Researcher: The target is a subtilisin inhibitor-like protein from Streptomyces: MNRLTRTAALAAALMATCLLAPGTTAHAASGDWLSLTVTRPGTTGGGTRAALLLCDPPQGHPKAAEACAELSAADGDFSRLGDSATLCPLIYAPVRASAHGRWNGRRIDHERTYGNACELRAATGDVFALEG

The starting nanobody is: QVQLQESGGGSVQAGGSLRLSCVASGSTSKIALMDWYRQAPGKQRELVAGIIQNGGTNYGDFVKGRFTISRDNAKNTVYLQMDSLKPEDTAVYYCAAWVRIEPGLMEEYWGHGTQVTVSS

Here is the predicted structure of the unmutated complex.
């Protein structure tokens, strides 16, 4: 009598190395970047200087290595940049400095107007030194 | 030179969604950063979102996860998906492109803006 000899033993077991890699330590994080601008109010276009600063490696800035080192020492805190001992003339020639991007996983959205370029340099060191 | 064309603006009820597009044309290979800014009447322009060439993104604090910037490099297009819209999101939205120039500086280019109006 029958017979249910249904032994389907075909070893087509070339499965699947569909390795769903779990959250690996390797990641394509965008890393740190800062879009930096310096603008003189009352001018359009021609009064703005801008850079995209990257730090791994330092690039995209006229003083990239210095700016990256100063930001690293301040841990991305713009209030800790610069040297408060610098003396500046009391000349009103305002400049607006802005930064946006990412630093150590934090969002950066910073903007401040300084009374003149000397005060900007004193407050921020090389970070906004976008000469040109 | 780079030219920018925004589209996708319009009127929507609060809680609705819009998707803005910005198409870049011209010398686009050196675009390092594309941003969305907005300006409401009587207010200063403010950052909405930005995206760099490697895909890194940033958002203004007011966005609070409601908007998403993305890009299609094949089309030289940046998108702003805006969800959960509120009346205070009513503004002109501007696309900006930041183009690398040697040595390590950028030039800015701006679109003409697209109006977004959110009614309560």
């Amino acid at each position: 009598m029958n017979r249910l000899t249904r032994t389907a033993a075909l070893a087509a077991a070339l499965m699947a190395t569909c390795l769903l890699a779990p959250g690996t330590t390797a990641h394509a994080a965008s890393g740190d970047w800062l879009s930096l601008t310096v603008t003189r109010p009352g001018t359009t276009g021609g009064g703005t200087r801008a850079a995209l600063l990257l730090c791994d490696p330092p690039q995209g800035h006229p003083k990239a290595a210095e700016a990256c080192a100063e930001l690293s020492a301040a841990d991305g805190d713009f209030s800790r940049l610069g040297d408060s001992a610098t003396l500046c003339p009391l000349i009103y020639a305002p400049v607006r400095a802005s930064a946006h991007g990412r630093w150590n996983g934090r969002r950066i959205d910073h903007e401040r107007t300084y009374g003149n370029a000397c005060e900007l340099r004193a407050a921020t060191g090389d970070v906004f030194a976008l000469e040109g | 030179q780079v030219q920018l064309q925004e589209s996708g603006g319009g009127s929507v009820q609060a809680g609705g969604s819009l998707r803005l597009s910005c198409v870049a044309s011209g010398s686009t290979s050196k675009i390092a950063l594309m941003d969305w800014y907005r300006q409401a009447p009587g207010k200063q322009r403010e950052l909405v979102a930005g995206i760099i060439q490697n895909g890194g993104t940033n958002y203004g604090d007011f966005v609070k996860g409601r908007f998403t910037i993305s890009r299609d490099n094949a089309k030289n297009t940046v998108y702003l998906q805006m969800d959960s819209l509120k009346p205070e999101d009513t503004a002109v939205y501007y696309c900006a492109a930041w183009v690398r120039i040697e040595p390590g500086l950028m030039e800015e280019y701006w679109g003409h803006g697209t109006q977004v109006t959110v009614s309560s």

Modeller: The structures and binding outcomes here are all predictions, with no experimental measurements behind them.

Researcher: Numbering each chain sequentially, what does G104N in the binder's CDR3 do?

Modeller: Predicted affinity is higher, and this variant becomes the running best. Glycine only grazes target A51, G60, H61 and P62. Asparagine packs against the G60 to P62 loop and hydrogen-bonds to the H61 backbone. Its short amide side chain probably helps by reaching a polar partner that glycine cannot.

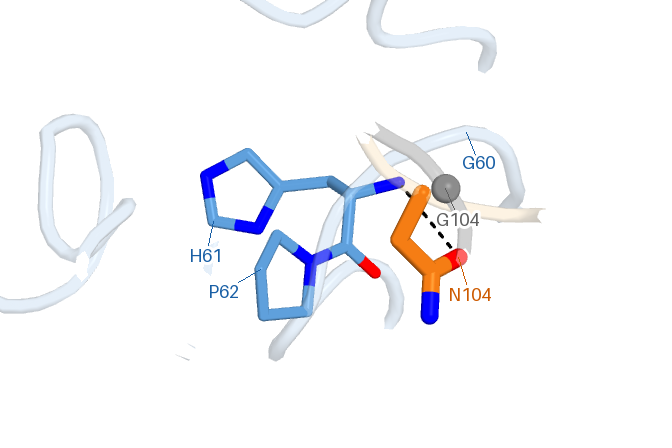
G104N beside target G60, H61 and P62, with the old side chain gray, the new one orange and target residues blue. In every panel, a dashed line is a polar contact in that particular model; the text goes by what most predictions agree on, which may be fewer bonds.

Researcher: What about I52L in CDR2?

Modeller: It is a far poorer predicted binder, so isoleucine stays. Binder I52 rests against target W33 and L52, whereas the leucine variant cannot be placed reliably on the target. The two side chains differ only in branching, and the contacts do not explain so large a drop.

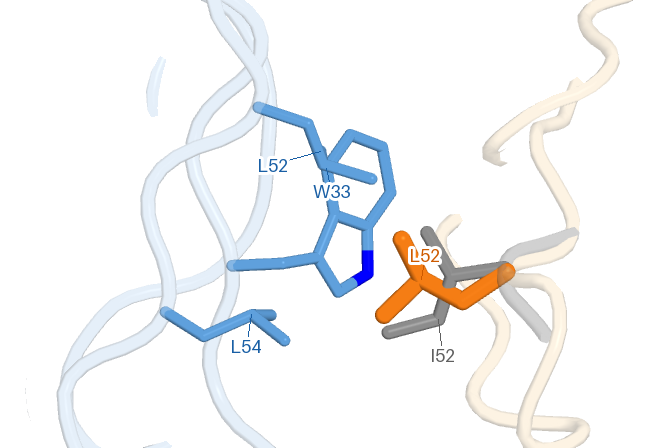
I52L with target W33, L52 and L54.

Researcher: How do P103N and L105F fare together in CDR3?

Modeller: They are predicted to impair binding greatly and are dropped. Binder P103 skims target G60 and binder L105 lies against target P62, but the variant has no dependable docking. Losing proline's rigidity might loosen CDR3, although neither substitution is isolated here.

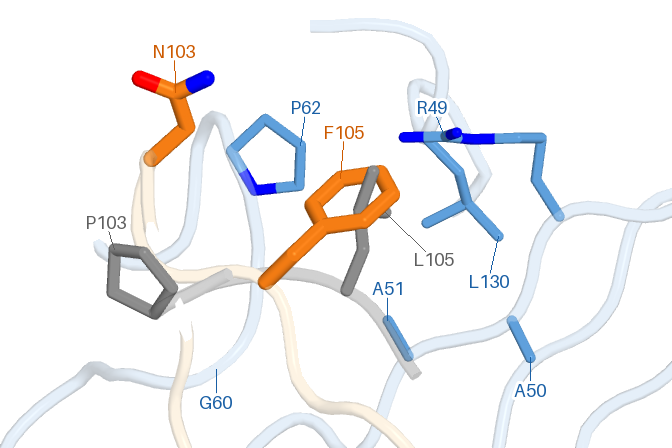
P103N and L105F near target R49, G60, P62 and L130.

Researcher: And I52L, G56D and T57Y in CDR2, with L105F in CDR3?

Modeller: This is a better predicted binder, and all four enter the running best. Binder F105 keeps leucine's contact with target P62 and adds R49 and L130, plausibly because the ring spans more surface. Binder L52 meets target W33 and L52 as isoleucine did. Binder D56 and Y57 remain peripheral around target W33, while framework D61 gains packing and a backbone hydrogen bond with target D109 despite their like charges. No single substitution earns the credit, and since I52L and L105F both appeared in poorer variants, context seems to matter.

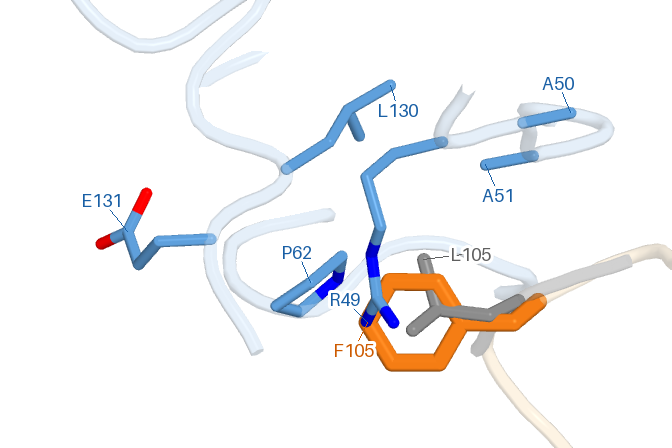
L105F among target R49, A50, P62 and L130.

Researcher: What happens with N58Q in CDR2 and F105W in CDR3?

Modeller: Predicted affinity is much lower, so neither is kept. Binder N58 hydrogen-bonds to target H100 and the backbones of G101 and I108; glutamine keeps only the G101 bond. Binder W105 retains target R49 but loses P62 and L130, and binder D61 loses its bond to target D109. Either enlarged side chain may be too big for its site.

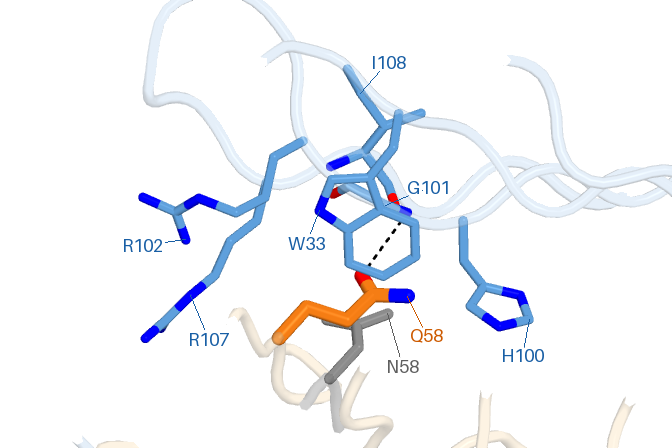
N58Q with target W33, H100, G101 and I108.

Researcher: And F105Y alone?

Modeller: It is predicted to impair binding severely, and phenylalanine stays. Binder F105 sits against target R49, P62 and L130; with tyrosine, no trustworthy complex emerges. The only addition is a hydroxyl, so this site may lack room or a partner for it.

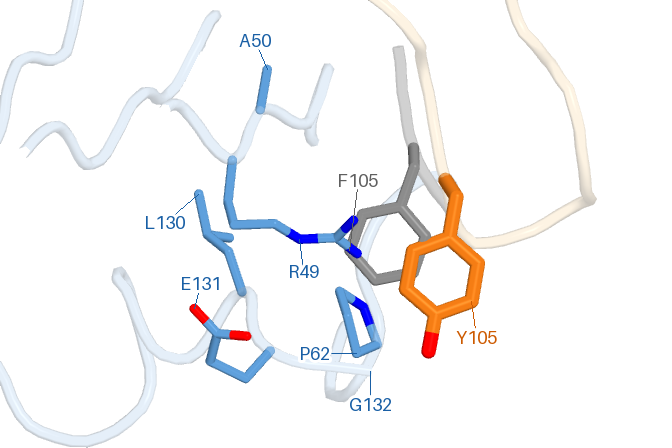
F105Y beside target R49, P62 and L130.

Researcher: What of Q53R in CDR2, with R100Y, N104Y and M106L in CDR3?

Modeller: That makes a poorer predicted binder, and the running best stands. Binder positions 53 and 100 have little or no target contact either way. Binder Y104 still covers the target's G60 to P62 loop but lacks the H61 hydrogen bond. Binder L106 keeps the backbone bond to target A50 yet misses target L52, which the longer methionine reaches. Either loss could contribute.

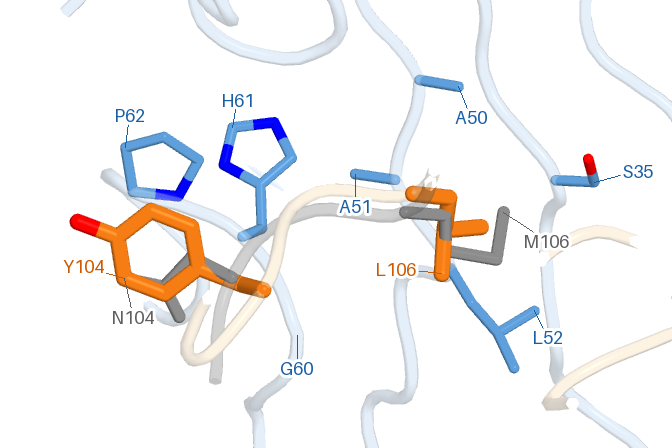
N104Y and M106L with target A50, L52, H61 and P62.

Researcher: How about L33V in CDR1, with D56G, Y57F and N58F in CDR2?

Modeller: Predicted affinity is far lower, and none carries forward. The nanobody docks differently, with its residues 56 to 58 now near target L54. Binder V33 keeps target W33 but loses H100. Binder F58 has no amide to hydrogen-bond with target H100, G101 and I108, a plausible cause, though it is one change among four.

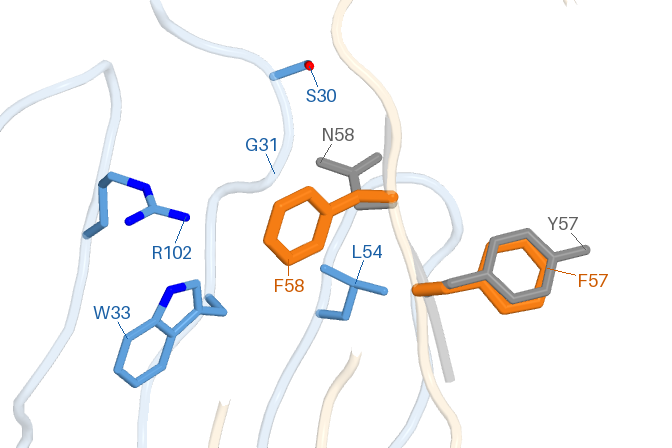
N58F and Y57F near target G31, W33 and L54, with the old binder laid onto the new pose.

Researcher: What does M106G do in CDR3?

Modeller: It gives a much poorer predicted binder, so methionine remains. Binder M106 lies along target A50, A51 and L52 and pairs backbone to backbone with A50. Glycine merely brushes A50, and new contacts from binder W98 to target A51 and L52 do not compensate. The methionine side chain probably holds its own backbone in position for that hydrogen bond.

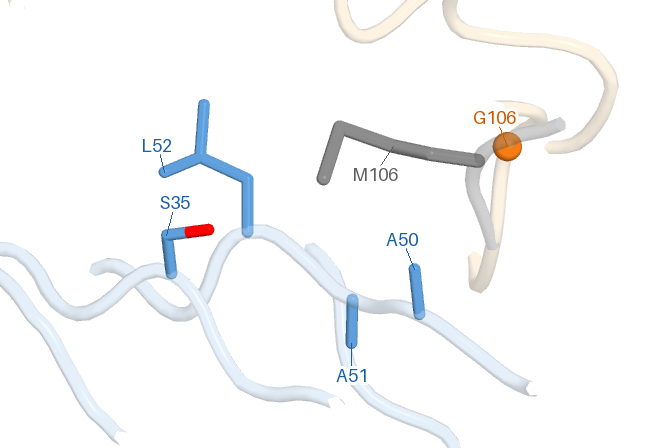
M106G with target S35, A50, A51 and L52.

Researcher: And D56H and Y57R in CDR2, plus P103T and E108R in CDR3?

Modeller: The set is predicted to impair binding sharply and is discarded. Binder H56 packs against target S30 and G31, while binder R57 and T103 gain backbone hydrogen bonds with target R102 and G60, respectively. But the nanobody shifts: its position 108 leaves target T48, its L33 and D35 lose target H100, and its L52 loses target L52. The new bonds apparently do not repay the disturbed contacts.

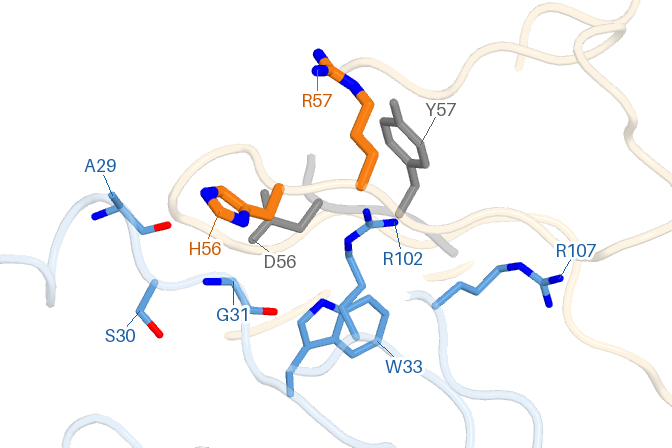
D56H and Y57R beside target S30, G31, W33 and R102.

Researcher: What about E108Y by itself?

Modeller: Predicted affinity is much lower, leaving the running best unchanged. Binder E108 rests on target T48, whereas tyrosine finds no stable partner. The nanobody shifts, gaining a salt bridge from its D56 to target R102, but its L33, L52 and W98 lose target H100, L52 and T37, respectively. The bulky ring may fit the earlier arrangement poorly.

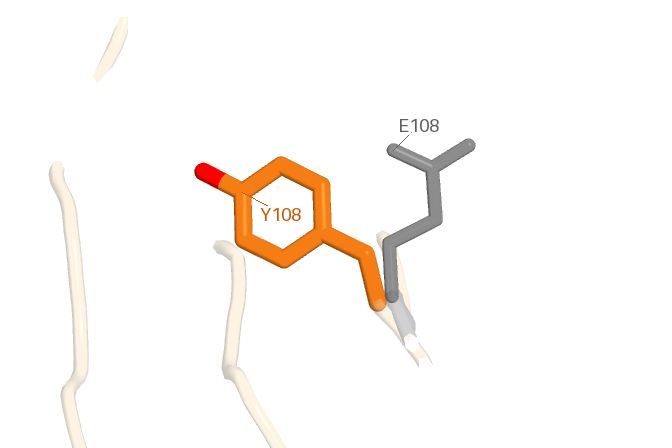
E108Y, with the old binder laid onto the new pose.

Researcher: How do F105V and M106Q fare in CDR3?

Modeller: They yield a far poorer predicted binder and are not adopted. The original pair covers target R49 to L52, P62 and L130, while the variant's placement is uncertain. Valine is shorter and glutamine more polar, so lost hydrophobic packing is a reasonable guess.

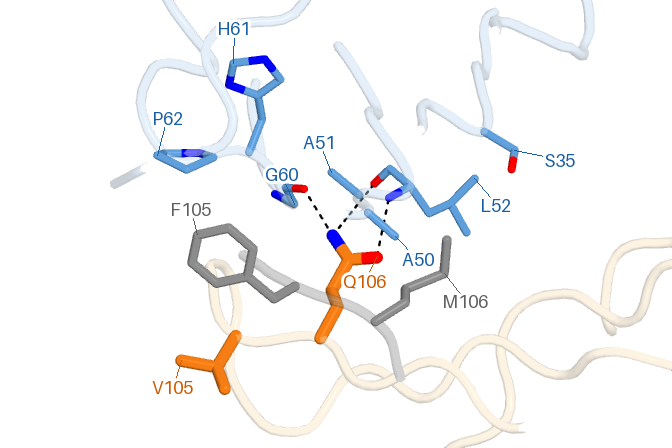
F105V and M106Q near target A50, A51, L52 and P62.

Researcher: And E107D with E108I, further along CDR3?

Modeller: These are predicted to improve binding, and both join the running best. Binder position 107 has no lasting target contact before or after. Position 108 trades target T48 for A50, whose methyl group should suit isoleucine. Binder W98 adds target S35 and L36, although binder L33 and D35 lose target H100 and binder N104 loses target G60. Better packing on the target's strands may explain the gain, but the two substitutions are not separated.

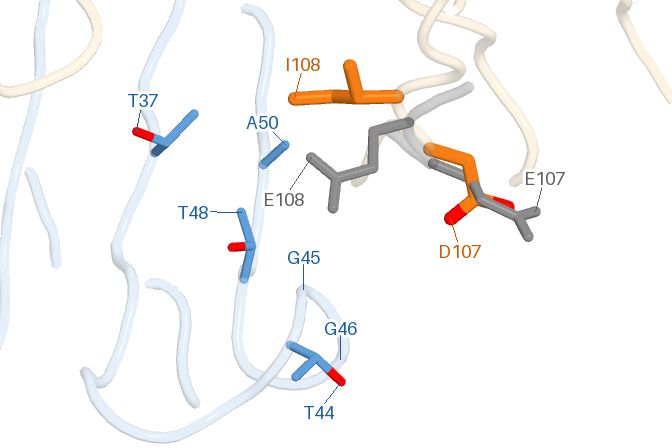
E107D and E108I with target T37, T48 and A50.

Researcher: What does N58P do in CDR2?

Modeller: Predicted affinity is far lower, so asparagine stays. Proline still touches target W33 but loses the hydrogen bonds to the G101 and I108 backbones, and binder D61 parts from target D109. Proline cannot donate a hydrogen bond and constrains the chain, both likely handicaps here.

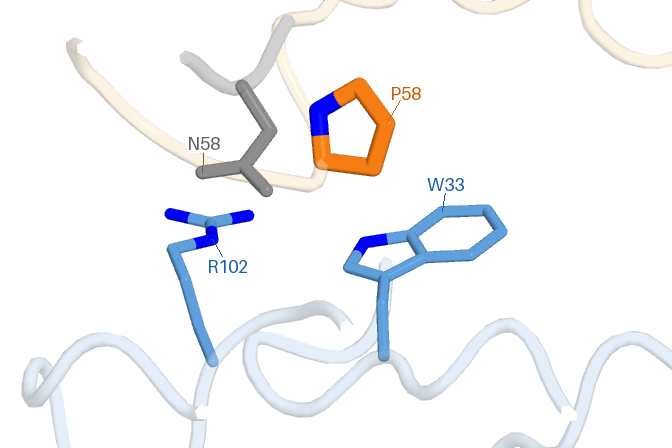
N58P beside target W33 and R102, with the old binder laid onto the new pose.

Researcher: What about the neighbouring D56S and Y57V?

Modeller: Predicted affinity is about the same, and the running best keeps D56 and Y57. Binder S56 hydrogen-bonds to target W33 where aspartate packed against it, and binder V57 replaces light contact with a backbone bond to target R102. Meanwhile, binder N58 loses its bond to target G101, so gains and losses may cancel.

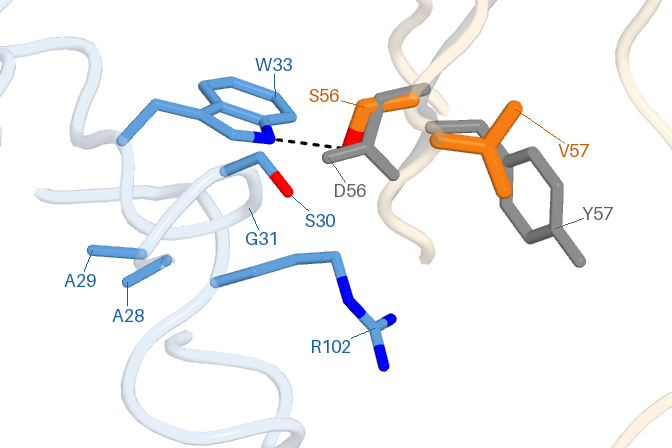
D56S and Y57V with target G31, W33 and R102.

Researcher: And L52W, N54M, Y57W and N58D, all in CDR2?

Modeller: This variant is a much poorer predicted binder and is set aside. It docks another way: binder position 52 leaves target W33 and L52 for V38 and R49, and binder M54 reaches target R49, E131 and G132. Binder W57 has no consistent partner, and D58 lacks asparagine's hydrogen bonds. Added bulk or the lost amide could disfavor the earlier orientation.

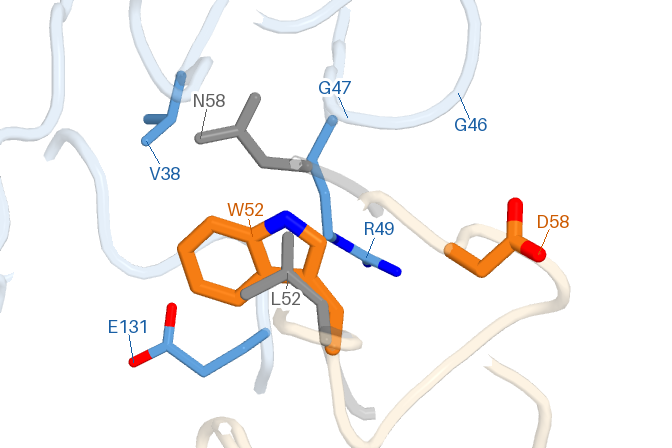
L52W and N58D near target V38, G47 and R49, with the old binder laid onto the new pose.

Researcher: What comes of L33R in CDR1, with N54G, N58Y and Y59M in CDR2?

Modeller: They are predicted to impair binding heavily, and none is retained. No reliable complex is modelled. In the running best, binder N54 and Y59 hardly meet the target, while L33 and N58 both lie against target W33. That makes L33R and N58Y the likelier causes, though neither is isolated.

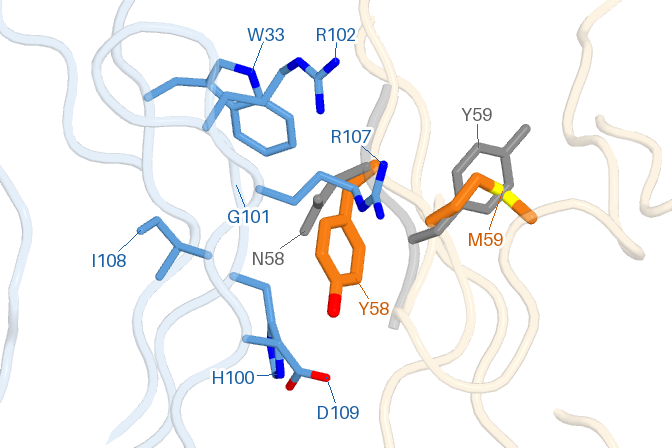
N58Y and Y59M near target W33, G101, R107 and I108, with the variant laid onto the earlier design's pose.

Researcher: How about D56G and Y57T in CDR2, with W98F and N104G in CDR3?

Modeller: Predicted affinity is much lower, and the running best holds. Binder F98 keeps target T37 and A50 but loses S35 and L36, while binder G104 gives up the bond to target H61. Binder G56 only grazes target W33, although binder T57 gains a backbone bond to target R102. The smaller CDR3 side chains probably contribute, consistent with the earlier gain from G104N alone.

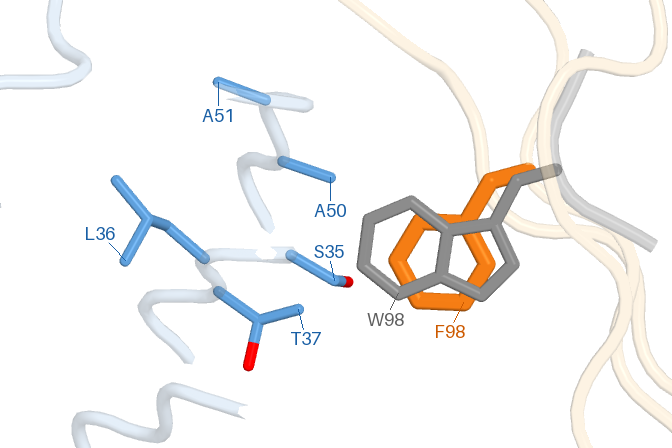
W98F with target S35, L36, T37 and A50.

Researcher: Which design is best overall?

Modeller: The one carrying I52L, G56D, T57Y, G104N, L105F, E107D and E108I. Its predicted affinity is far higher than the starting nanobody's, and its interface is modelled with confidence.

Its sequence is: QVQLQESGGGSVQAGGSLRLSCVASGSTSKIALMDWYRQAPGKQRELVAGILQNGDYNYGDFVKGRFTISRDNAKNTVYLQMDSLKPEDTAVYYCAAWVRIEPNFMDIYWGHGTQVTVSS

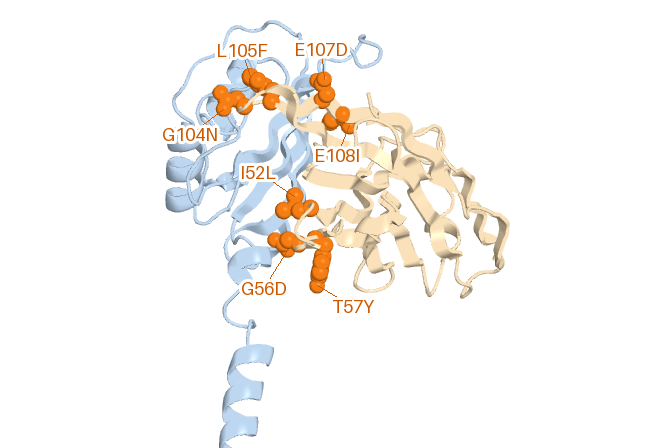
The final complex, with the target pale blue, the binder pale orange and side chains that differ from the start as orange spheres.

Researcher: What does this target want from a binder?

Modeller: The predictions favor hydrophobic CDR3 side chains across the target's strands: binder W98 on target S35 to T37 and A50, binder M106 along target A50 to L52, and binder I108, which arrived with D107, on target A50. Binder F105 bridges target R49, P62 and L130, while binder L33 and L52 cover target W33.

They also favor short amides that hydrogen-bond to the target's backbone, with binder N58 reaching target G101 and I108 and binder N104 reaching target H61. Binder positions 56 and 57 appear more tolerant.

They disfavor tyrosine at binder 105 or 108, glycine at 104 or 106, and every tested variant that replaces N58, though only proline is tried there alone. New contacts that come with a displaced nanobody consistently accompany lower predicted affinity.